# Varying a minibinder against a bacterial cytoplasmic protein

The target is a bacterial cytoplasmic protein: MDKVAIFAFRGDPTCFVHVLLNSIDMKEKGIDVRVILEGEAVRLIKEMRESDNKLFGKAFDMGLFDSVCKGCSAKFGVLEYNLGSGIPVNGDMSGHPPMEPYIRQGYSIITL

The starting minibinder has 71 residues: NKAYRMYARKAWEIMVKAKSKKARLRAFRRIKRLAKKLFKYLREQEDSDDIRDAIRRGRNVLRNLRELANR

Co-folded model of the target and the binder:
């Protein structure tokens, strides 16, 4: 079974739309796909919700967001927003979400 | 499943808008009770990777909401 973990680092909404489109498409095609929000992308939860982005809402309702980085959320001033977002805030590896558990579980890692 | 999301969303909205720590903790306790009922219901359904993932994420979200309520 194909397993994909997408770590989204870029805060550019145009780049992030491709993360949304591919994660939805992969999930609908039976791929075990997870999205992890890192770097500047941690700001996009607030941005997408405030603009009522329907594609983001769909990805959220499908359970595709596995976590958002705690350290980056604090750095970019969105920690309290993200703590209440319904997406798990993860800082297990020195304040950041580790890639290692996905690698051990057989996920292909994609960074965008 | 939609009914749970509606109740959880409303309770979360109340907690975010609460003006005092006491009010936030009260809202968190309500969200926690609803979440525990949902986790019990989900465990009684088919045991699948999707259900296990939903419960794991839900537990982590509860931890995050407790942290938010204590701020």
């Amino acid at each position: 079974m194909d397993k994909v973990a997408i770590f989204a680092f870029r805060g550019d909404p145009t780049c992030f739309v491709h993360v949304l489109l591919n994660s939805i498409d992969m999930k609908e095609k039976g791929i075990d796909v997870r999205v992890i929000l890192e770097g500047e992308a941690v700001r996009l939860i607030k941005e997408m919700r405030e603009s009522d982005n329907k594609l983001f809402g769909k990805a959220f309702d499908m359970g595709l967001f596995d976590s958002v980085c705690k350290g980056c959320s604090a750095k970019f001033g969105v920690l309290e927003y993200n703590l209440g977002s319904g997406i798990p805030v993860n800082g297990d590896m020195s304040g950041h979400p580790p890639m290692e558990p996905y690698i051990r579980q057989g996920y292909s890692i994609i960074t965008l | 499943n939609k009914a749970y999301r509606m109740y959880a969303r409303k309770a979360w909205e109340i907690m975010v808008k609460a003006k005092s720590k006491k009010a936030r903790l009260r809202a968190f306790r309500r969200i926690k009770r609803l979440a525990k009922k949902l986790f019990k219901y989900l465990r009684e359904q088919e045991d699948s990777d999707d259900i296990r993932d939903a419960i794991r994420r839900g537990r982590n979200v509860l931890r995050n909401l407790r942290e938010l309520a204590n701020r």

Every structure and binding outcome here is predicted by computation, and none has been measured.

## The binder's third helix

The first variant carries Glu67→Gln. In the starting binder, our initial parent sequence, Glu67 sits in helix 3, forms a salt bridge with the target's Lys70 and rests against its Leu83. The variant ranks lower. Glutamine keeps the Leu83 contact but loses the salt bridge, and since the two side chains are similar in size, the missing charge is the likely cause.

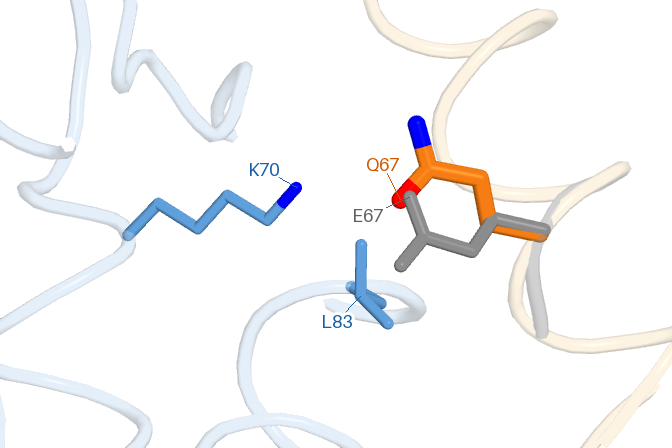
Glu67→Gln, with the old side chain in gray, the new one in orange, and target residues Lys70 and Leu83 in blue. Only one of the repeated predictions is pictured each time, with dashes for its possible hydrogen bonds; the text counts only contacts that most of the models share.

Next come Arg57→Glu and Asn64→Val. Arg57 pairs with the target's Asp66 and touches its Pro88, while Asn64 lies against target Leu83 and Val89, hydrogen-bonding to the latter's backbone. The pair is predicted to be severely damaging, and no reliable binding pose emerges. Glutamate could repel Asp66, and valine's side chain cannot hydrogen-bond, so either may be responsible.

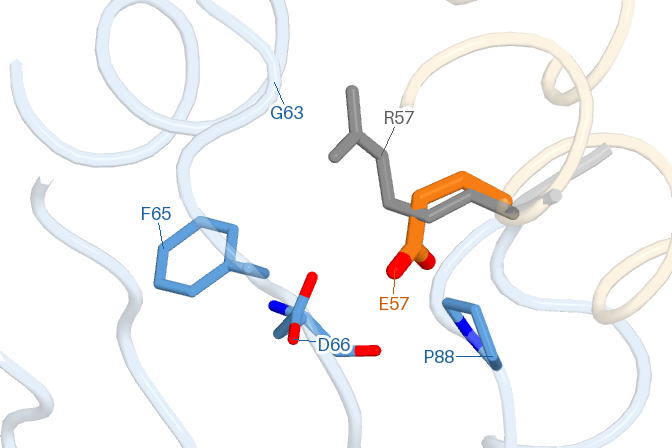
Arg57→Glu, overlaid on the parent's pose, near target Gly63, Phe65, Asp66 and Pro88.

Glu67→Tyr puts an aromatic ring in place of the acid that pairs with target Lys70. The predicted loss is large, and the binder cannot be placed with confidence. Tyrosine fares worse than glutamine, suggesting that its bulk adds to the cost of losing the charge.

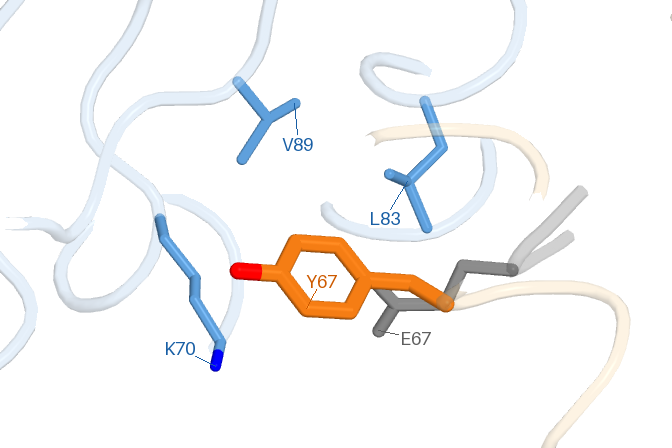
Glu67→Tyr beside target Lys70, Leu83 and Val89.

Asp50→Trp, Asp53→Gln and Leu68→Gln span much of helix 3. Asp50 has no steady partner, Asp53 forms a salt bridge with target Arg34, and Leu68 nestles against target Glu80 and Leu83. This variant is inferior by the score. Trp50 grazes target Met62, Gln53 hydrogen-bonds to Arg34, and Gln68 hardly reaches Leu83. The binder also shifts, losing its bridge to target Lys70. Poorer packing and charge pairing may both contribute.

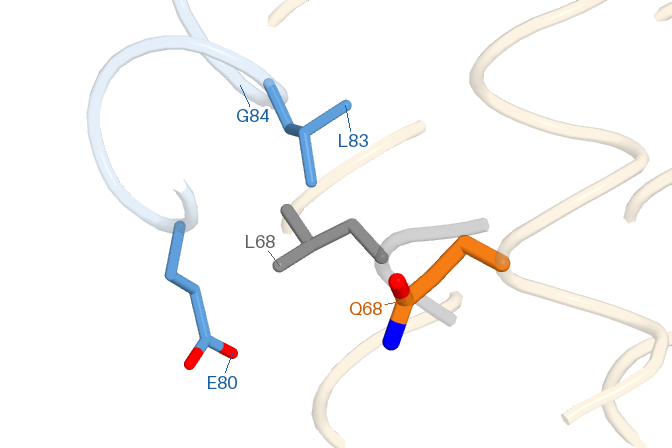
Leu68→Gln with target Glu80, Leu83 and Gly84.

Lys32→His changes a helix 2 residue with no lasting target contact, while Leu65→Gln changes one that lies against target Gly84. Together they are predicted to destabilize the complex. Gln65 only brushes target Leu83 and Gly84, although the binder's Arg9 picks up target Phe60. Glycine leaves the backbone exposed, and a nonpolar side chain may cover it better, but the two mutations are not tested separately.

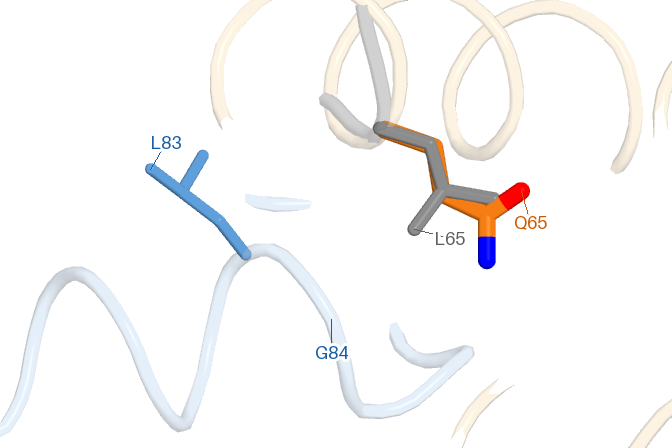
Leu65→Gln next to target Leu83 and Gly84.

Asn64→Trp enlarges the residue that hydrogen-bonds to the backbone of target Val89. The result is a predicted loss. Tryptophan bonds to the backbone of target Leu83 instead and spreads over the loop from Gly86 to Val89. The pose shifts, and binder residues 57, 60 and 61 lose packing against that loop, so the ring seems to make its contacts at its neighbors' expense.

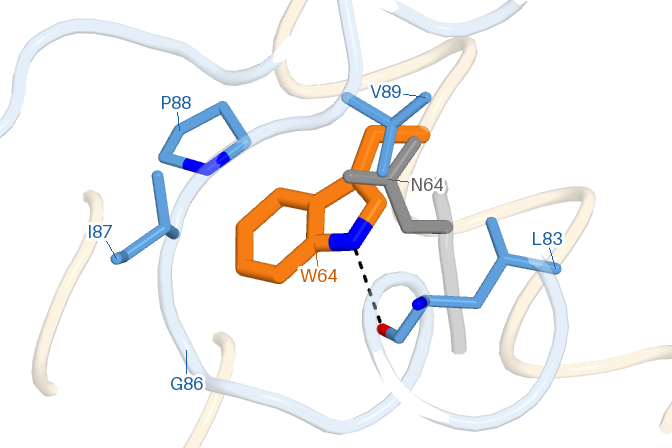
Asn64→Trp among target Leu83, Gly86, Ile87, Pro88 and Val89.

Arg57→Thr shortens the side chain that reaches target Asp66 and Pro88. The mutation is predicted to be tolerated, ranking about level with the parent sequence, which stays in place. Threonine keeps the Pro88 contact without the salt bridge. New contacts from binder Arg5 to target Met62 and from binder Trp12 to target Arg49 may compensate, or the bridge may simply matter little.

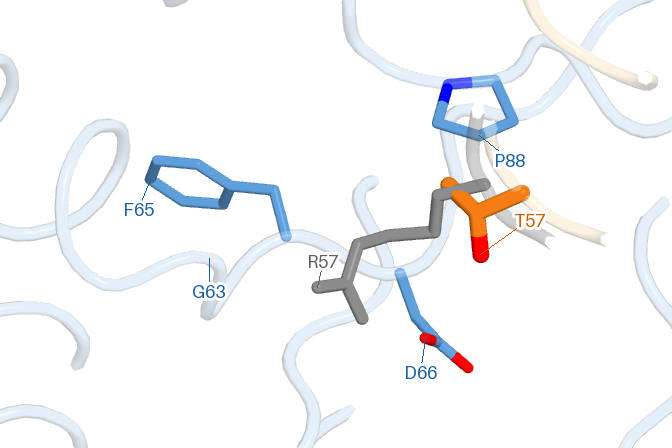
Arg57→Thr with target Gly63, Phe65, Asp66 and Pro88.

## Around the target's Gly84–Asp92 stretch

Trp12→Asn and Val61→Arg arrive together. Trp12, in helix 1, covers target Gly84 and hydrogen-bonds to its backbone, while Val61 touches target Gly86 and Pro88. The combination is predicted to be advantageous and becomes the parent sequence.

In a shifted pose, Asn12 bonds to the Gly86 backbone and Arg61 leans on Pro88. Binder Arg24 gains a salt bridge to target Glu80, and binder Asn60 trades Pro88 packing for a bond to the backbone of target Val89. These links may outweigh the lost bridge to target Arg34, though neither mutation can take sole credit.

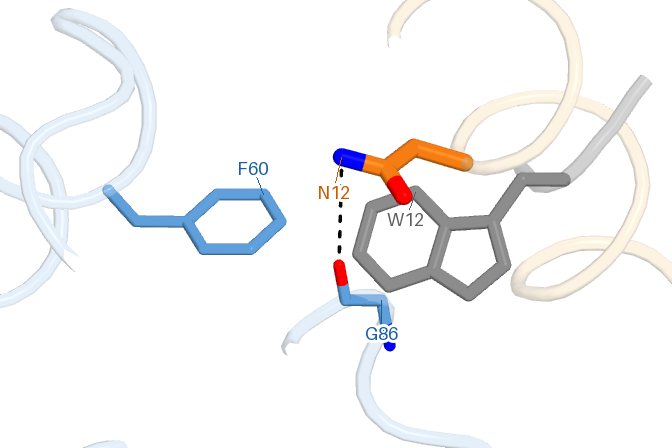
Trp12→Asn, with the old binder overlaid on the new pose, near target Phe60 and Gly86.

The next variant combines Met15→Tyr with Asn60→Met. Met15 only skims target Gly84, and Asn60 makes the new bond to target Val89. It ranks lower than the parent sequence. Tyr15 finds no steady partner, while Met60 lies along target Pro88, Val89 and Asn90 without that bond. The binder moves, and its Asn12 and Arg24 lose their polar links, which the added packing apparently cannot repay.

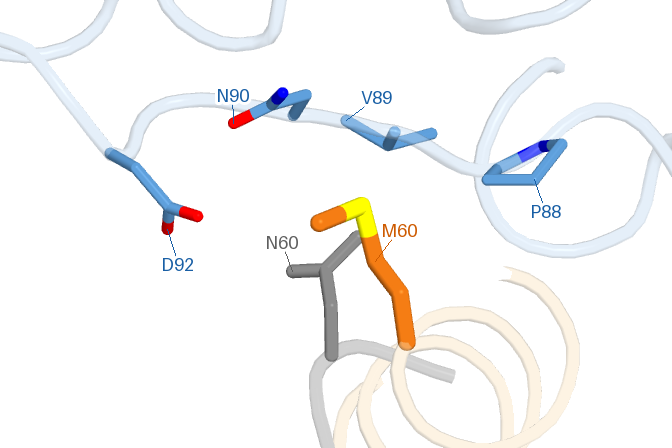
Asn60→Met beside target Pro88, Val89, Asn90 and Asp92.

Arg57→Tyr and Arg61→Thr remove two positive charges. Arg57 pairs with target Asp66, close to the like-charged target Arg34, and Arg61 rests on target Pro88. The changes are predicted to destabilize the complex greatly, leaving no dependable pose. Position 57 tolerated threonine earlier, so its lost charge alone seems an unlikely explanation. Tyrosine's bulk or the shorter residue at 61 may matter more.

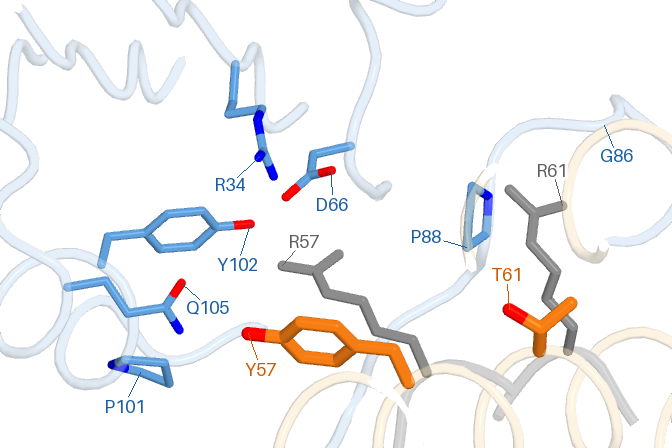
Arg57→Tyr and Arg61→Thr, overlaid on the parent's pose, with target residues including Arg34, Asp66, Gly86 and Pro88.

Asn12→Arg replaces the residue bonded to target Gly86, and Arg71→Tyr replaces the binder's last residue, which touches target Glu80. By the score, this variant is far inferior. It has no trustworthy pose, so there are no contacts to show which mutation is at fault.

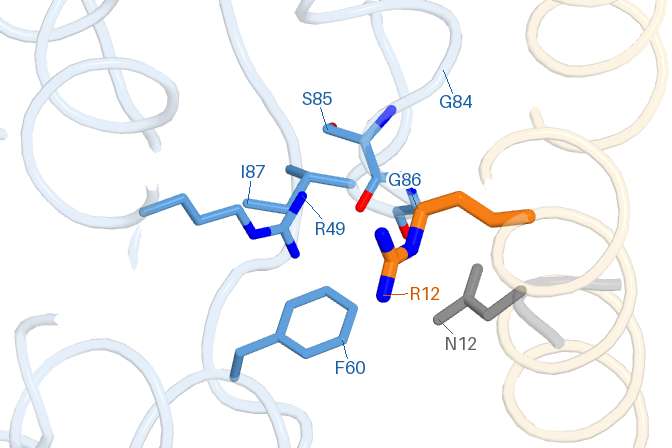
Asn12→Arg, overlaid on the parent's pose, near target Arg49, Phe60 and Gly84 through Ile87.

Asp53→Glu, Asn64→Asp and Glu67→Arg follow. Asp53 now just grazes target Gln105, Asn64 still bonds to target Val89, and Glu67 pairs with target Lys70. A large predicted loss results, with no clear binding arrangement. Arg67 would face another positive charge, and aspartate lacks asparagine's hydrogen-bond donor. Both are plausible costs, though neither is isolated here.

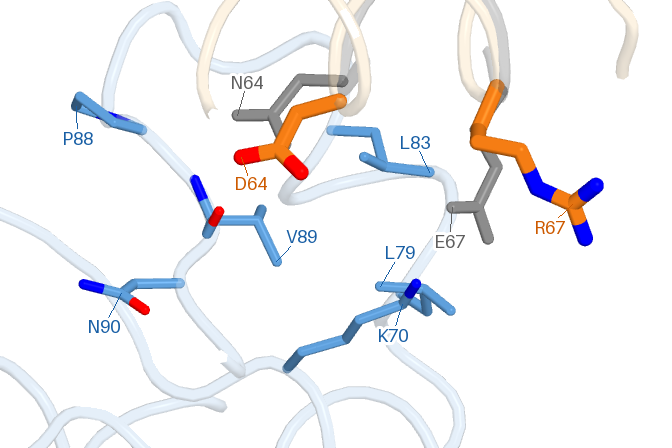
Asn64→Asp and Glu67→Arg, overlaid on the parent's pose, with target residues including Lys70, Leu83 and Val89.

Asn60→Arg swaps another partner of the target's Val89 backbone for a long, charged side chain. It is predicted to be damaging. Arginine reaches target Pro88, hydrogen-bonds to Asn90 and forms a salt bridge with Asp92. However, the binder shifts, its Asn12 leaving target Gly86 and its Arg61 leaving Pro88, and those losses may outweigh the local gains.

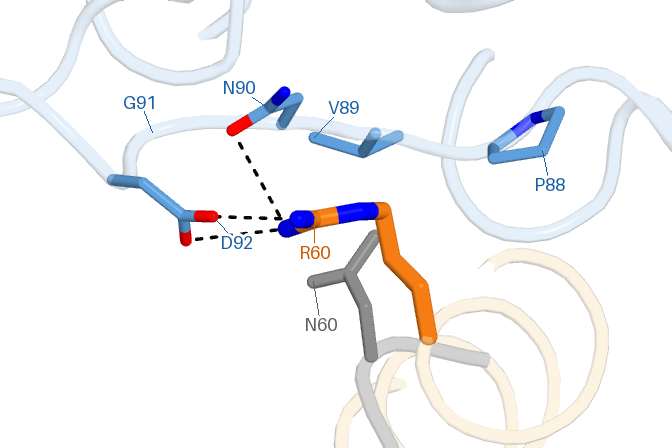
Asn60→Arg along the target loop from Pro88 to Asp92.

Asn12→Trp restores the starting residue in place of the asparagine bonded to target Gly86. The variant ranks far lower, and its placement is uncertain. It differs from the starting binder only by having Arg61, which suggests that Trp12 and Arg61 suit each other poorly in this setting.

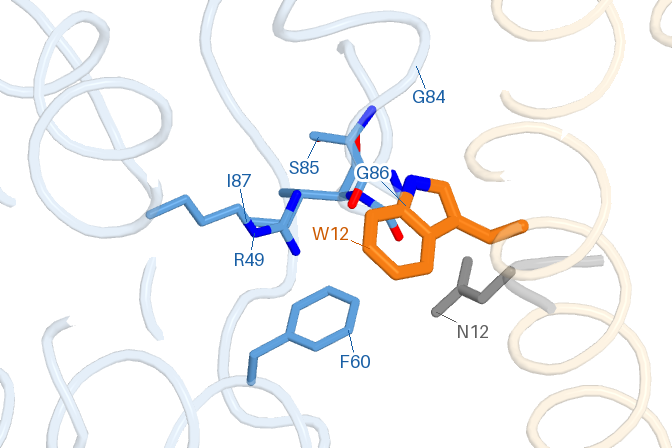
Asn12→Trp, overlaid on the parent's pose, near target Arg49, Phe60 and Gly84 through Ile87.

Asn12→Trp and Asn60→Arg now appear together, along with Val16→Lys. The two asparagines bond to the target backbone at Gly86 and Val89, and Val16 lightly touches target Gly84 through Gly86. This trio is superior by the score, and all three mutations enter the parent sequence.

The pose shifts again. Trp12 settles against target Arg49 and Ser85, Arg60 bridges to target Asp92, and Lys16 makes no steady contact. Binder Arg5 also engages target Asp61, Met62 and Gly63. Two mutations that rank lower alone thus belong to a predicted gain, perhaps because the new pose accommodates both. The part played by Lys16 is unresolved.

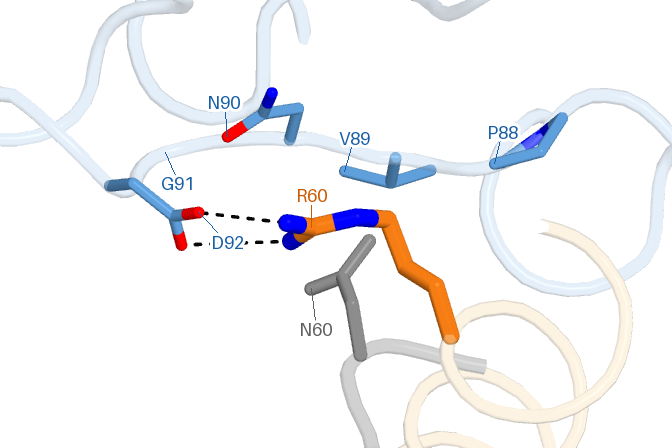
Asn60→Arg in the triple variant, with target Pro88 through Asp92.

## The patch from target Glu80 to Gly84

Leu65→Met alters a residue that now makes only glancing contact with target Leu83 and Gly84. It is predicted to stabilize the complex greatly and is carried forward. Methionine packs against Gly84, probably because its longer, flexible chain spans the gap while staying nonpolar. The gain comes even though binder Arg56, Arg57 and Arg61 give up contacts elsewhere.

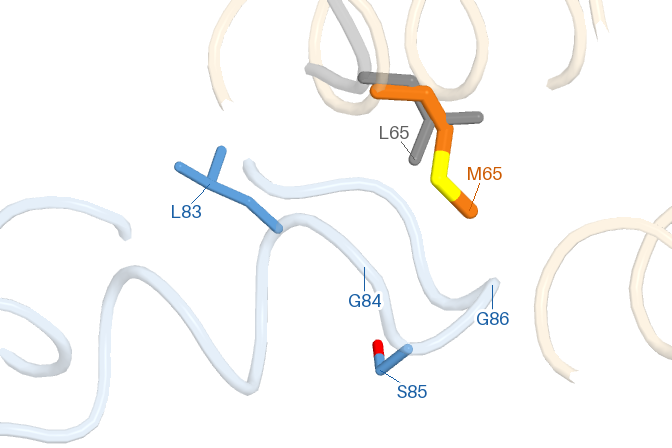
Leu65→Met beside target Leu83, Gly84, Ser85 and Gly86.

Arg9→Leu, Arg24→Leu and Leu68→His touch all three binder helices. Arg9 and Arg24 form salt bridges with target Asp61 and Glu80, respectively, and Leu68 sits against target Glu80 and Leu83. The outcome is a predicted loss. Neither new leucine holds a target contact, and His68 lies on Leu83 and Gly84 while binder Met65 loses its packing there. Both the missing bridges and the disturbed packing could contribute.

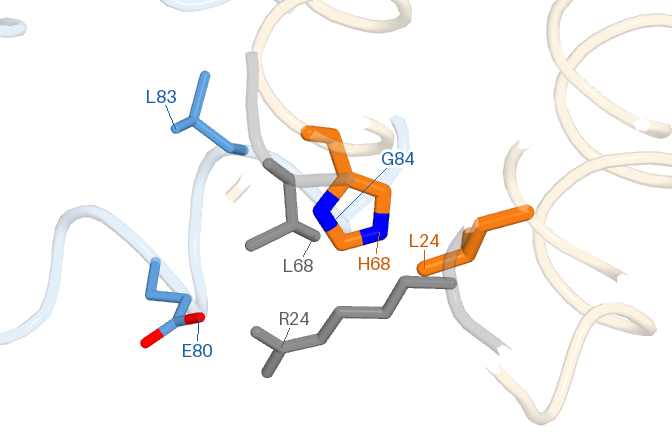
Leu68→His and Arg24→Leu near target Glu80, Leu83 and Gly84.

## The whole interface

The best design is the Leu65→Met variant, which also differs from the start by Val16→Lys, Asn60→Arg and Val61→Arg. It ranks far higher than the starting binder, and its interface is predicted with confidence.

Its sequence is: NKAYRMYARKAWEIMKKAKSKKARLRAFRRIKRLAKKLFKYLREQEDSDDIRDAIRRGRRRLRNMRELANR

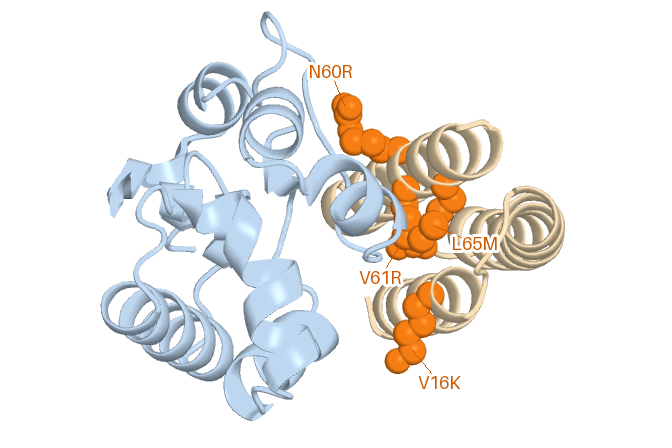
The final complex, with the target in pale blue, the binder in pale orange, and side chains that differ from the start as orange spheres.

The predictions favor a binder whose third helix covers the target's Leu83, Gly84 and the loop beyond. That calls for nonpolar side chains at binder positions 65 and 68, with methionine preferred at 65 in this pose. It also calls for a compact asparagine at 64 to bond to the backbone of target Val89, and glutamate at 67 to meet target Lys70.

Around this core, the favored design matches charges: binder Arg9, Arg24 and Arg60 pair with target Asp61, Glu80 and Asp92, and binder Asp53 with target Arg34. The bridge from binder Arg57 appears dispensable, at least in the starting pose. The binder's Trp12, Arg60 and Arg61 are favored only in combination, with Lys16 alongside, and are best kept as a set.

The predictions argue against removing the acid at 67 or placing bulky rings at 64 or 67. Less directly, they disfavor polar residues at 65 and 68. They also caution against adding contacts at one position when doing so pulls the rest of the binder away from the target's loop.